# Editing a minibinder against a BlaI/MecI/CopY family regulator

The target is a bacterial transcriptional regulator of the BlaI/MecI/CopY family.

Target sequence: MGIRATEGAAGKAEPGSGDATPDRRSRIMGDLEAAVMDCVWELGTASVRDVHRCLLVRKPIAYTTVMTVMSRLAAKGMLVARPLERAYLYEATTGRHEFYAGVIRDFMSDALAGADRAVLAQFVDTVTERDREQLELLAQIIEEKRREGLSPR

Starting binder sequence: SEEEIRKLEDELEFAQPDLFIYIVERAEKRQGGELSEEQPDALWKVIKGDEPPDEETKKLVAEIIALLSPEERAEAEKKMADVAAAKAKLQ

Computed backbone of the complex, before any changes:
């Protein structure tokens, strides 16, 4: 960290924002970290070799890169190395839905707390630009939940 | 037996990454930053031991090992012995 002297004053990314906020969750994992987590969530308990094979389906990647990323995810508390009889294995510390629900919850409580209509509209516009299909799915789920709350009519 | 071979393969699949992660994690901590891309690859070549290391590989591994304390080097040597024992059982 060549900017350690200024981390607390100006940093928008890790580690310059080192207060107790859940910034780590709202700062989405890098692409490779996310891909590793997806593999572990799909596999449940996974060796480095299992994750490497999972990732190779999509693109070439060095085995050593997978090992180092998994070790770093474990240091962050996102994976745990299991006590092991026979192979070096990892598990995710939280499930996929629980993890992303936490990211969303932290975002809502930190970024959108007291947000006015304009801020909320910008958020929706951002989602719409990236993935309209997901926005439509969310709208459907919200309407279903609203109807469920009225079901005992 | 197939069960015995599987157990030995699992033992090696633990020992090699265990040694690799031990060394890399301690070296990066002592250096205060990530190793170069070439350094972990060189270390893994030595741990796998499929081929004799060339001079550049030896140099890169020596750089990593130099970052470790004497106590950490002793533990790494113990883990390397575990790797060697597991490989010998399979061959």
């Amino acid at each position: 960290m060549g900017i350690r002297a200024t981390e607390g004053a100006a940093g928008k990314a890790e580690p310059g924002s080192g207060d107790a906020t859940p910034d780590r969750r709202s700062r989405i994992m890098g692409d490779l970290e996310a891909a590793v987590m997806d593999c572990v969530w799909e596999l449940g308990t996974a060796s480095v070799r299992d994750v490497h094979r999972c990732l190779l389906v999509r693109k070439p990647i060095a085995y050593t890169t997978v090992m180092t990323v998994m070790s770093r995810l474990a240091a962050k508390g996102m994976l745990v190395a299991r006590p092991l009889e026979r192979a070096y294995l990892y598990e995710a510390t939280t499930g996929r839905h629980e993890f992303y629900a936490g990211v969303i919850r932290d975002f809502m409580s930190d970024a959108l707390a007291g947000a006015d209509r304009a801020v909320l509209a910008q958020f929706v516009d951002t989602v719409t630009e990236r993935d309209r299909e997901q926005l439509e799915l969310l709208a459907q789920i919200i309407e279903e939940k609203r109807r469920e709350g009225l079901s005992p009519r | 037996s197939e069960e015995e071979i599987r157990k030995l393969e699992d033992e090696l699949e633990f020992a090699q990454p265990d040694l690799f992660i031990y060394i890399v994690e301690r070296a990066e901590k002592r250096q205060g930053g990530e190793l170069s891309e070439e350094q972990p690859d060189a270390l893994w070549k030595v741990i796998k031991g499929d081929e004799p290391p060339d001079e550049e590989t030896k140099k890169l591994v020596a750089e990593i090992i130099a970052l470790l304390s004497p106590e950490e080097r002793a533990e790494a040597e113990k883990k390397m012995a575990d790797v060697a024992a597991a490989k010998a059982k399979l061959q």

Every structure and every effect on binding described here is a computer prediction, not a measurement.

## Phe20 to Met and Glu28 to Gln

The complex with the binder bearing Phe20 to Met and Glu28 to Gln is predicted to be looser than with the starting design. That design remains the template, meaning the best design so far, on which each candidate is built.

Both positions lie in the binder's first helix. Phe20 rests against the target's Thr64, Met67 and Thr68, while Glu28 forms a salt bridge with the target's Arg72. Methionine trades a rigid ring for a flexible chain, and glutamine removes the charge. Either could matter, but the candidate cannot be placed reliably on the target, so its new contacts are unknown.

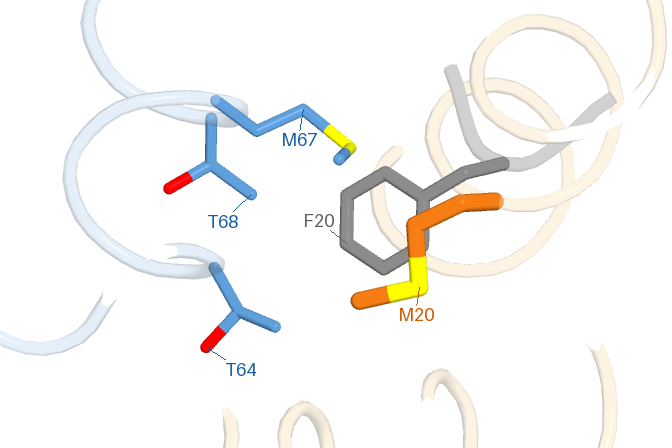
Phe20 to Met beside the target's Thr64, Met67 and Thr68, with the old side chain gray, the new one orange and target residues blue. The close-ups each come from a single predicted structure, whose polar contacts are dashed; a bond that most other predictions lack is treated as absent in the text.

## Asp18 to Ile, Phe20 to Ile and Ile21 to Ser

Per the model, Asp18 to Ile, Phe20 to Ile and Ile21 to Ser together probably lower affinity sharply. The template stays.

In the template's first helix, Asp18 and Ile21 both lean on the target's Tyr88, next to the patch covered by Phe20. Isoleucine has less reach than phenylalanine, and serine offers little nonpolar surface. The edits may thin out this hydrophobic face, although no dependable binding arrangement emerges to show it.

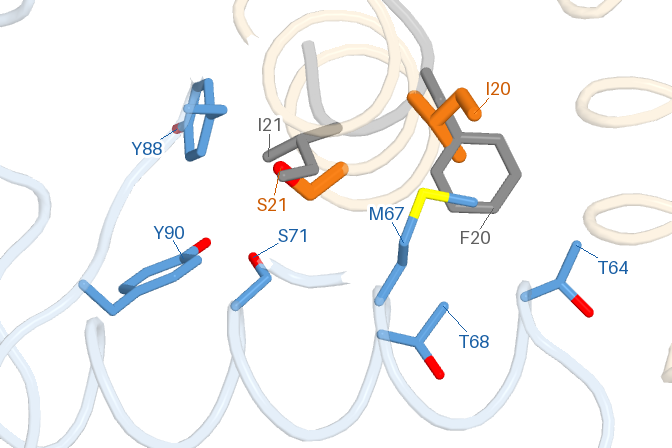
Ile21 to Ser and Phe20 to Ile, overlaid on the template's pose, near the target's Thr64, Met67, Thr68, Ser71, Tyr88 and Tyr90.

## Glu13 to Lys, Pro40 to Ile and Asp41 to Ser

Applied to this binder, Glu13 to Lys, Pro40 to Ile and Asp41 to Ser are predicted to be highly detrimental to binding. None is carried forward.

The binder's Glu13, in the first helix, makes a salt bridge with the target's Arg49, so lysine would put like charges together. In the binder's second helix, Pro40 grazes the target's Thr64 and Asp41 hydrogen-bonds to it, a bond the shorter serine might not reach. The candidate's position on the target is uncertain, and the three effects cannot be separated.

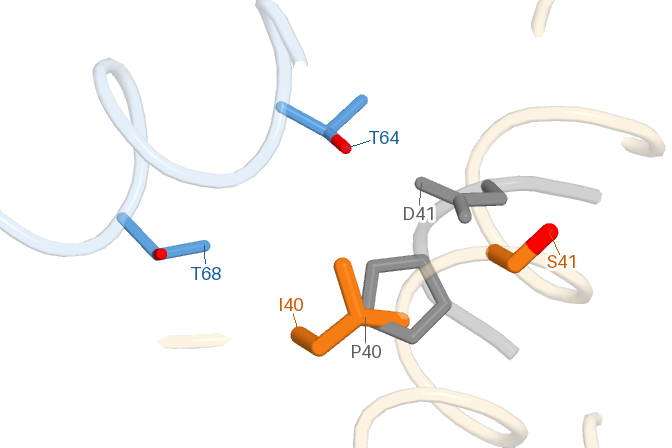
Pro40 to Ile and Asp41 to Ser near the target's Thr64 and Thr68.

## Asp10 to Ala, Glu13 to Met and Glu34 to Gln

For Asp10 to Ala, Glu13 to Met and Glu34 to Gln, the computed consequence is that binding worsens. The template is unchanged.

Each edit removes a negative charge near a target arginine. In the binder's first helix, Asp10 touches Arg86 and Glu13 pairs with Arg49, while Glu34, in the following loop, pairs with Arg72. Weaker attraction is a plausible cause, but it need not apply at every position, and the model finds no trustworthy placement.

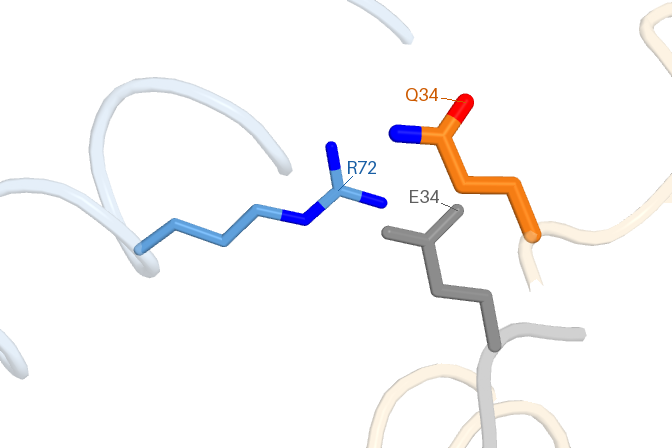
Glu34 to Gln beside the target's Arg72.

## Glu13 to Ile

Following Glu13 to Ile, the target is expected to be bound far worse than by the template, which is retained.

This single edit isolates binder position 13. Isoleucine cannot replace the salt bridge to the target's Arg49, and the candidate has no convincing docked position. With the lysine and methionine candidates, this suggests that an acidic side chain belongs here.

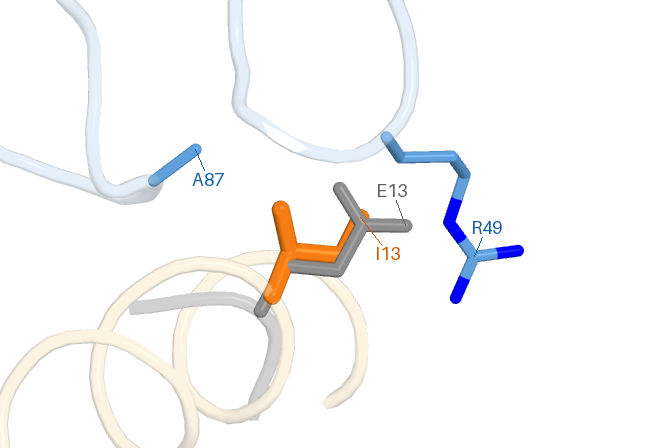
Glu13 to Ile, overlaid on the template's pose, with the target's Arg49 and Ala87.

## Trp44 to Gly

The modelled complex with the binder bearing Trp44 to Gly is likely much looser than with the template, so the edit is dropped.

From the binder's second helix, Trp44 spreads its broad ring over the target's Tyr63, Thr64 and Met67. Glycine removes that whole surface and also tends to destabilize helices. No reliable complex is found, which fits a role for the tryptophan as an anchor.

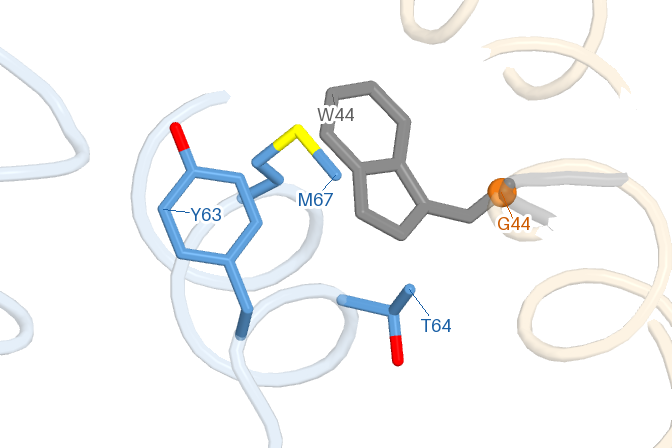
Trp44 to Gly, overlaid on the template's pose, facing the target's Tyr63, Thr64 and Met67.

## Phe14 to Gly

Per the model, Phe14 to Gly probably boosts affinity. This candidate becomes the template.

Phe14, in the binder's first helix, lies against the target's Leu84, Ala87 and Tyr88, whereas glycine only brushes Tyr88. The binder also shifts. Its Ala15 now meets the target's Tyr88, and its Pro17 reaches Val48 and Tyr63, while Phe20 leaves the target's Thr68 and Ile21 leaves Tyr88. The bulky ring may have been holding the helix out of a better fit. A residue can touch the target and still be an obstacle.

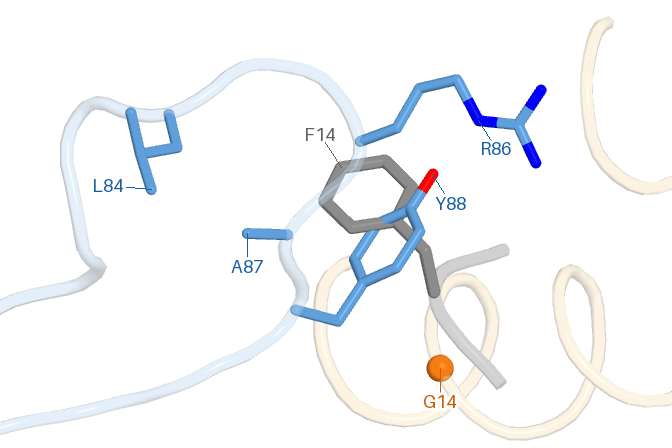
Phe14 to Gly near the target's Leu84, Arg86, Ala87 and Tyr88.

## Ala15 to Asn, Glu28 to Asp and Asp41 to His

Together, Ala15 to Asn, Glu28 to Asp and Asp41 to His are predicted to be very detrimental to binding. The Gly14 template stays.

Asparagine puts a larger polar group where the binder's Ala15 meets the target's Tyr88. Aspartate keeps the charge of Glu28 but may fall short of the target's Arg72, and histidine could disturb the hydrogen bond from binder position 41 to Thr64. These remain possibilities, because the candidate's placement is unresolved.

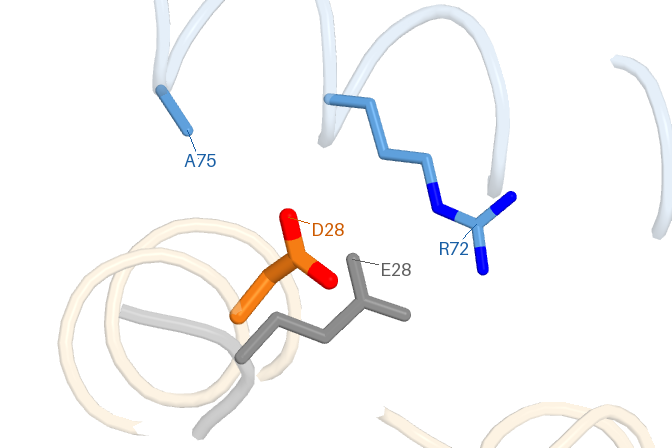
Glu28 to Asp near the target's Arg72 and Ala75.

## Ile21 to Glu, Trp44 to Lys and Ala88 to Glu

With Ile21 to Glu, Trp44 to Lys and Ala88 to Glu, the prediction is that binding worsens greatly. All three are discarded.

Since the shift, the binder's Ile21 sits against the target's Ser71 and Tyr90, while Trp44 still covers Tyr63, Thr64 and Met67. Charged replacements would be costly to bury on these uncharged surfaces, which may be why no credible complex emerges. The binder's Ala88, in its fourth helix, has no consistent contact with the target.

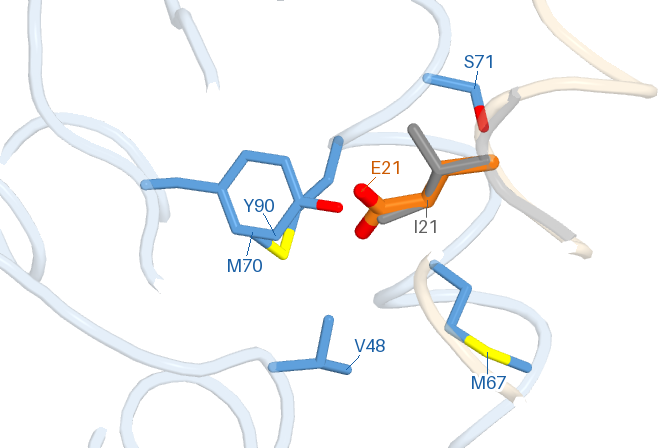
Ile21 to Glu, overlaid on the template's pose, among the target's Val48, Met67, Met70, Ser71 and Tyr90.

## Gly14 to Gln, Pro17 to Ile and Ile21 to Glu

Following Gly14 to Gln, Pro17 to Ile and Ile21 to Glu, the target is expected to be bound far more weakly. The template holds.

All three lie in the binder's first helix. Glutamine restores bulk beside the target's Tyr88, isoleucine replaces the compact proline nestled against Val48, Tyr63 and Met67, and glutamate again brings charge toward Ser71 and Tyr90. Crowding or buried charge could be responsible, but the docking is too uncertain to tell.

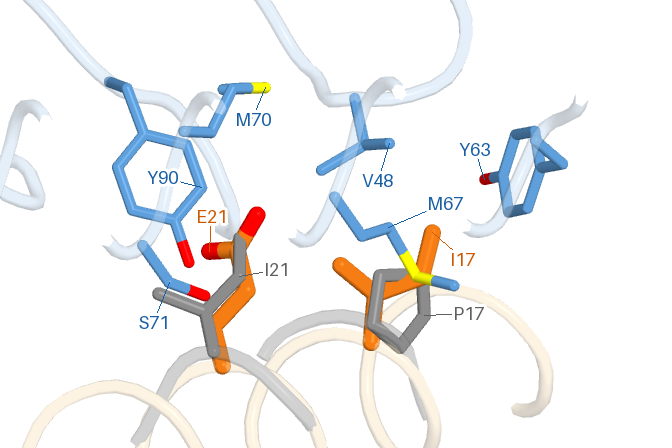
Ile21 to Glu and Pro17 to Ile, overlaid on the template's pose, with the target's Val48, Tyr63, Met67, Met70, Ser71 and Tyr90.

## Glu25 to Gln and Glu34 to Gln

The complex with the binder bearing Glu25 to Gln and Glu34 to Gln is predicted to be tighter than with the template. Both edits are carried forward.

Glu25, in the binder's first helix, touches the target's Ser71, Ala74 and Ala75. Gln25 stays against the alanines and adds a hydrogen bond to the backbone of Ala74. An amide can donate to a backbone carbonyl, which a carboxylate cannot. In the binder's loop, Gln34 gives up the salt bridge with Arg72 but remains in contact. Neither edit can take sole credit, though the charge at position 34 appears dispensable.

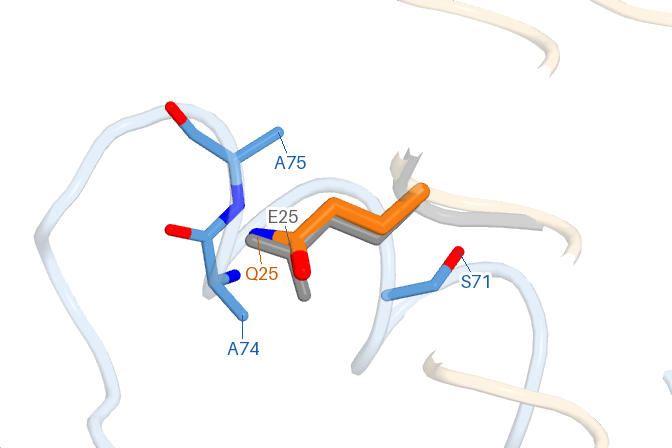
Glu25 to Gln beside the target's Ser71, Ala74 and Ala75.

## Leu8 to Ala, Glu13 to Asp and Gly33 to Ala

Per the model, Leu8 to Ala, Glu13 to Asp and Gly33 to Ala probably raise affinity. This candidate is the new template.

The binder's Asp13 keeps the salt bridge to the target's Arg49 with a shorter side chain, supporting the idea that charge matters here. Binder positions 8, in the first helix, and 33, in the loop, make no lasting target contact before or after. The contacts therefore do not explain the gain.

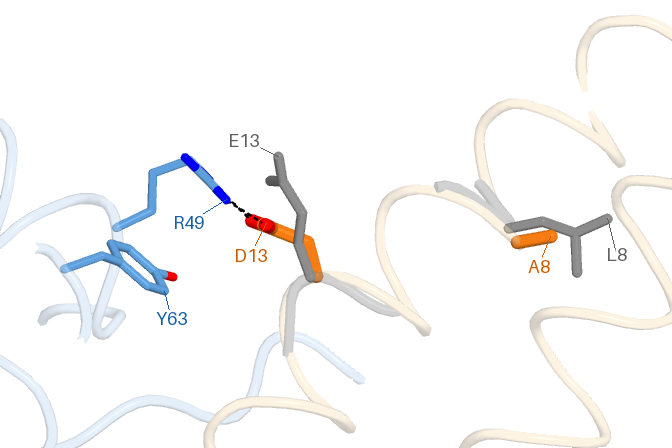
Glu13 to Asp and Leu8 to Ala, with the target's Arg49 and Tyr63.

## Pro17 to Lys and Asp41 to Tyr

Applied to this template, Pro17 to Lys and Asp41 to Tyr are predicted to be strongly detrimental to binding. Neither is kept.

The binder's Lys17 still touches the target's Val48 and Met67, reaches Tyr88 and hydrogen-bonds to Tyr63. Tyr41, however, only skims Thr64, losing the aspartate's hydrogen bond. The binder's Ile21 moves from Met67 and Tyr90 back to Tyr88, its Phe20 regains Thr68, and its Val24 leaves Ser71. This partial return to the starting contacts suggests that the larger side chains unseat the first helix.

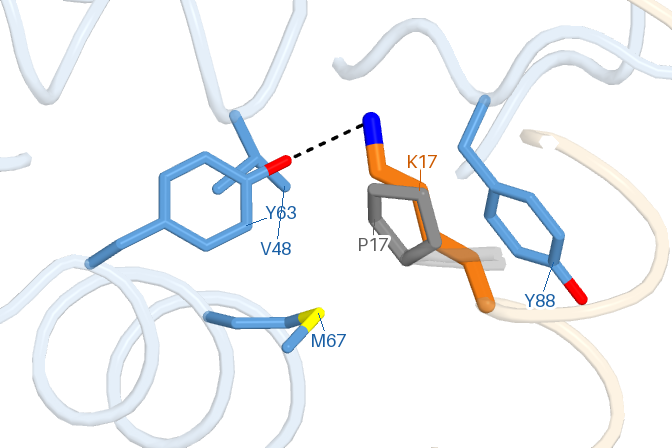
Pro17 to Lys among the target's Val48, Tyr63, Met67 and Tyr88.

## Asp18 to Met

For Asp18 to Met, the modelled result is that binding weakens, and the template stays.

The binder's Met18 keeps the aspartate's contact with the target's Tyr88 and extends to Ala81. The binder's Asp10 also gains a salt bridge with the target's Arg86. These additions do not account for the loss, a reminder that more contact need not mean a better design.

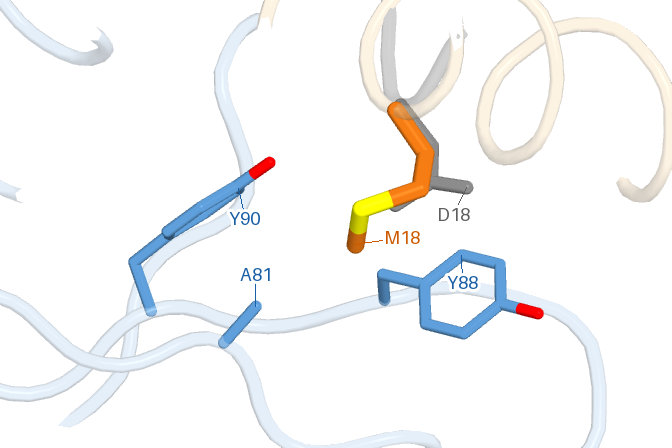
Asp18 to Met near the target's Ala81, Tyr88 and Tyr90.

## Gln25 to Leu and Trp44 to Phe

Following Gln25 to Leu and Trp44 to Phe, the target is expected to be bound less well than by the template, so both are set aside.

The binder's Leu25 still touches the target's Ala74 and Ala75 but cannot make the backbone hydrogen bond. Phe44 meets the same target residues as tryptophan with a smaller ring, and the binder's Pro17 loses touch with Tyr63. The missing bond, the reduced coverage or both could underlie the decline.

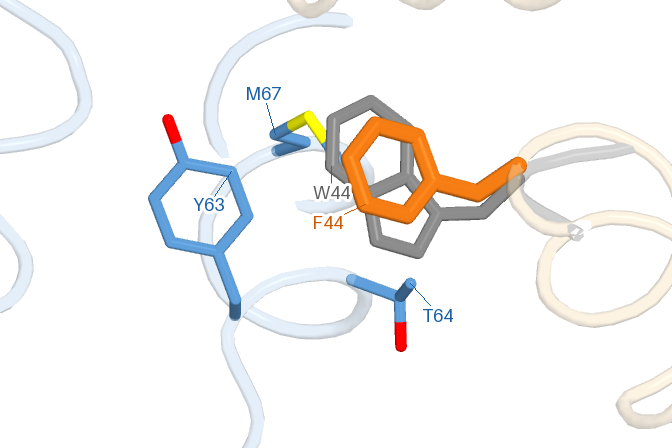
Trp44 to Phe, with the template laid onto the new pose, facing the target's Tyr63, Thr64 and Met67.

## The final design

The best design carries Leu8 to Ala, Glu13 to Asp, Phe14 to Gly, Glu25 to Gln, Gly33 to Ala and Glu34 to Gln. It is predicted to bind far better than the starting design, and its interface is modelled with confidence.

Final binder sequence: SEEEIRKAEDELDGAQPDLFIYIVQRAEKRQGAQLSEEQPDALWKVIKGDEPPDEETKKLVAEIIALLSPEERAEAEKKMADVAAAKAKLQ

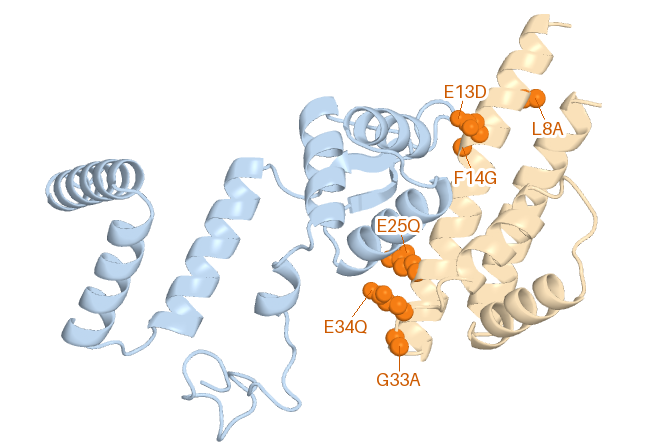
The final complex, with the target pale blue, the binder pale orange and side chains that differ from the start as orange spheres.

## What this target wants from a binder

The predictions favor a nonpolar center around the target's Met67. The binder supplies a compact Pro17 against Val48 and Tyr63, Phe20 on Met67, Ile21 and Val24 toward Ser71, and a large aromatic Trp44 over Tyr63, Thr64 and Met67. Its Ala15 and Asp18 meet the target's Tyr88, with glycine at binder position 14 apparently leaving room for this fit.

Around that center, they favor matched polar groups: an acid at binder position 13 for the target's Arg49, Glu28 and Gln34 for Arg72, Asp41 for Thr64, and Gln25 for the backbone of Ala74.

Single edits argue against phenylalanine at binder position 14, isoleucine at 13, methionine at 18 and glycine at 44. Combined edits suggest, less firmly, avoiding charge at 21 or 44, larger side chains at 17, and replacements for Phe20, Glu28 or Asp41.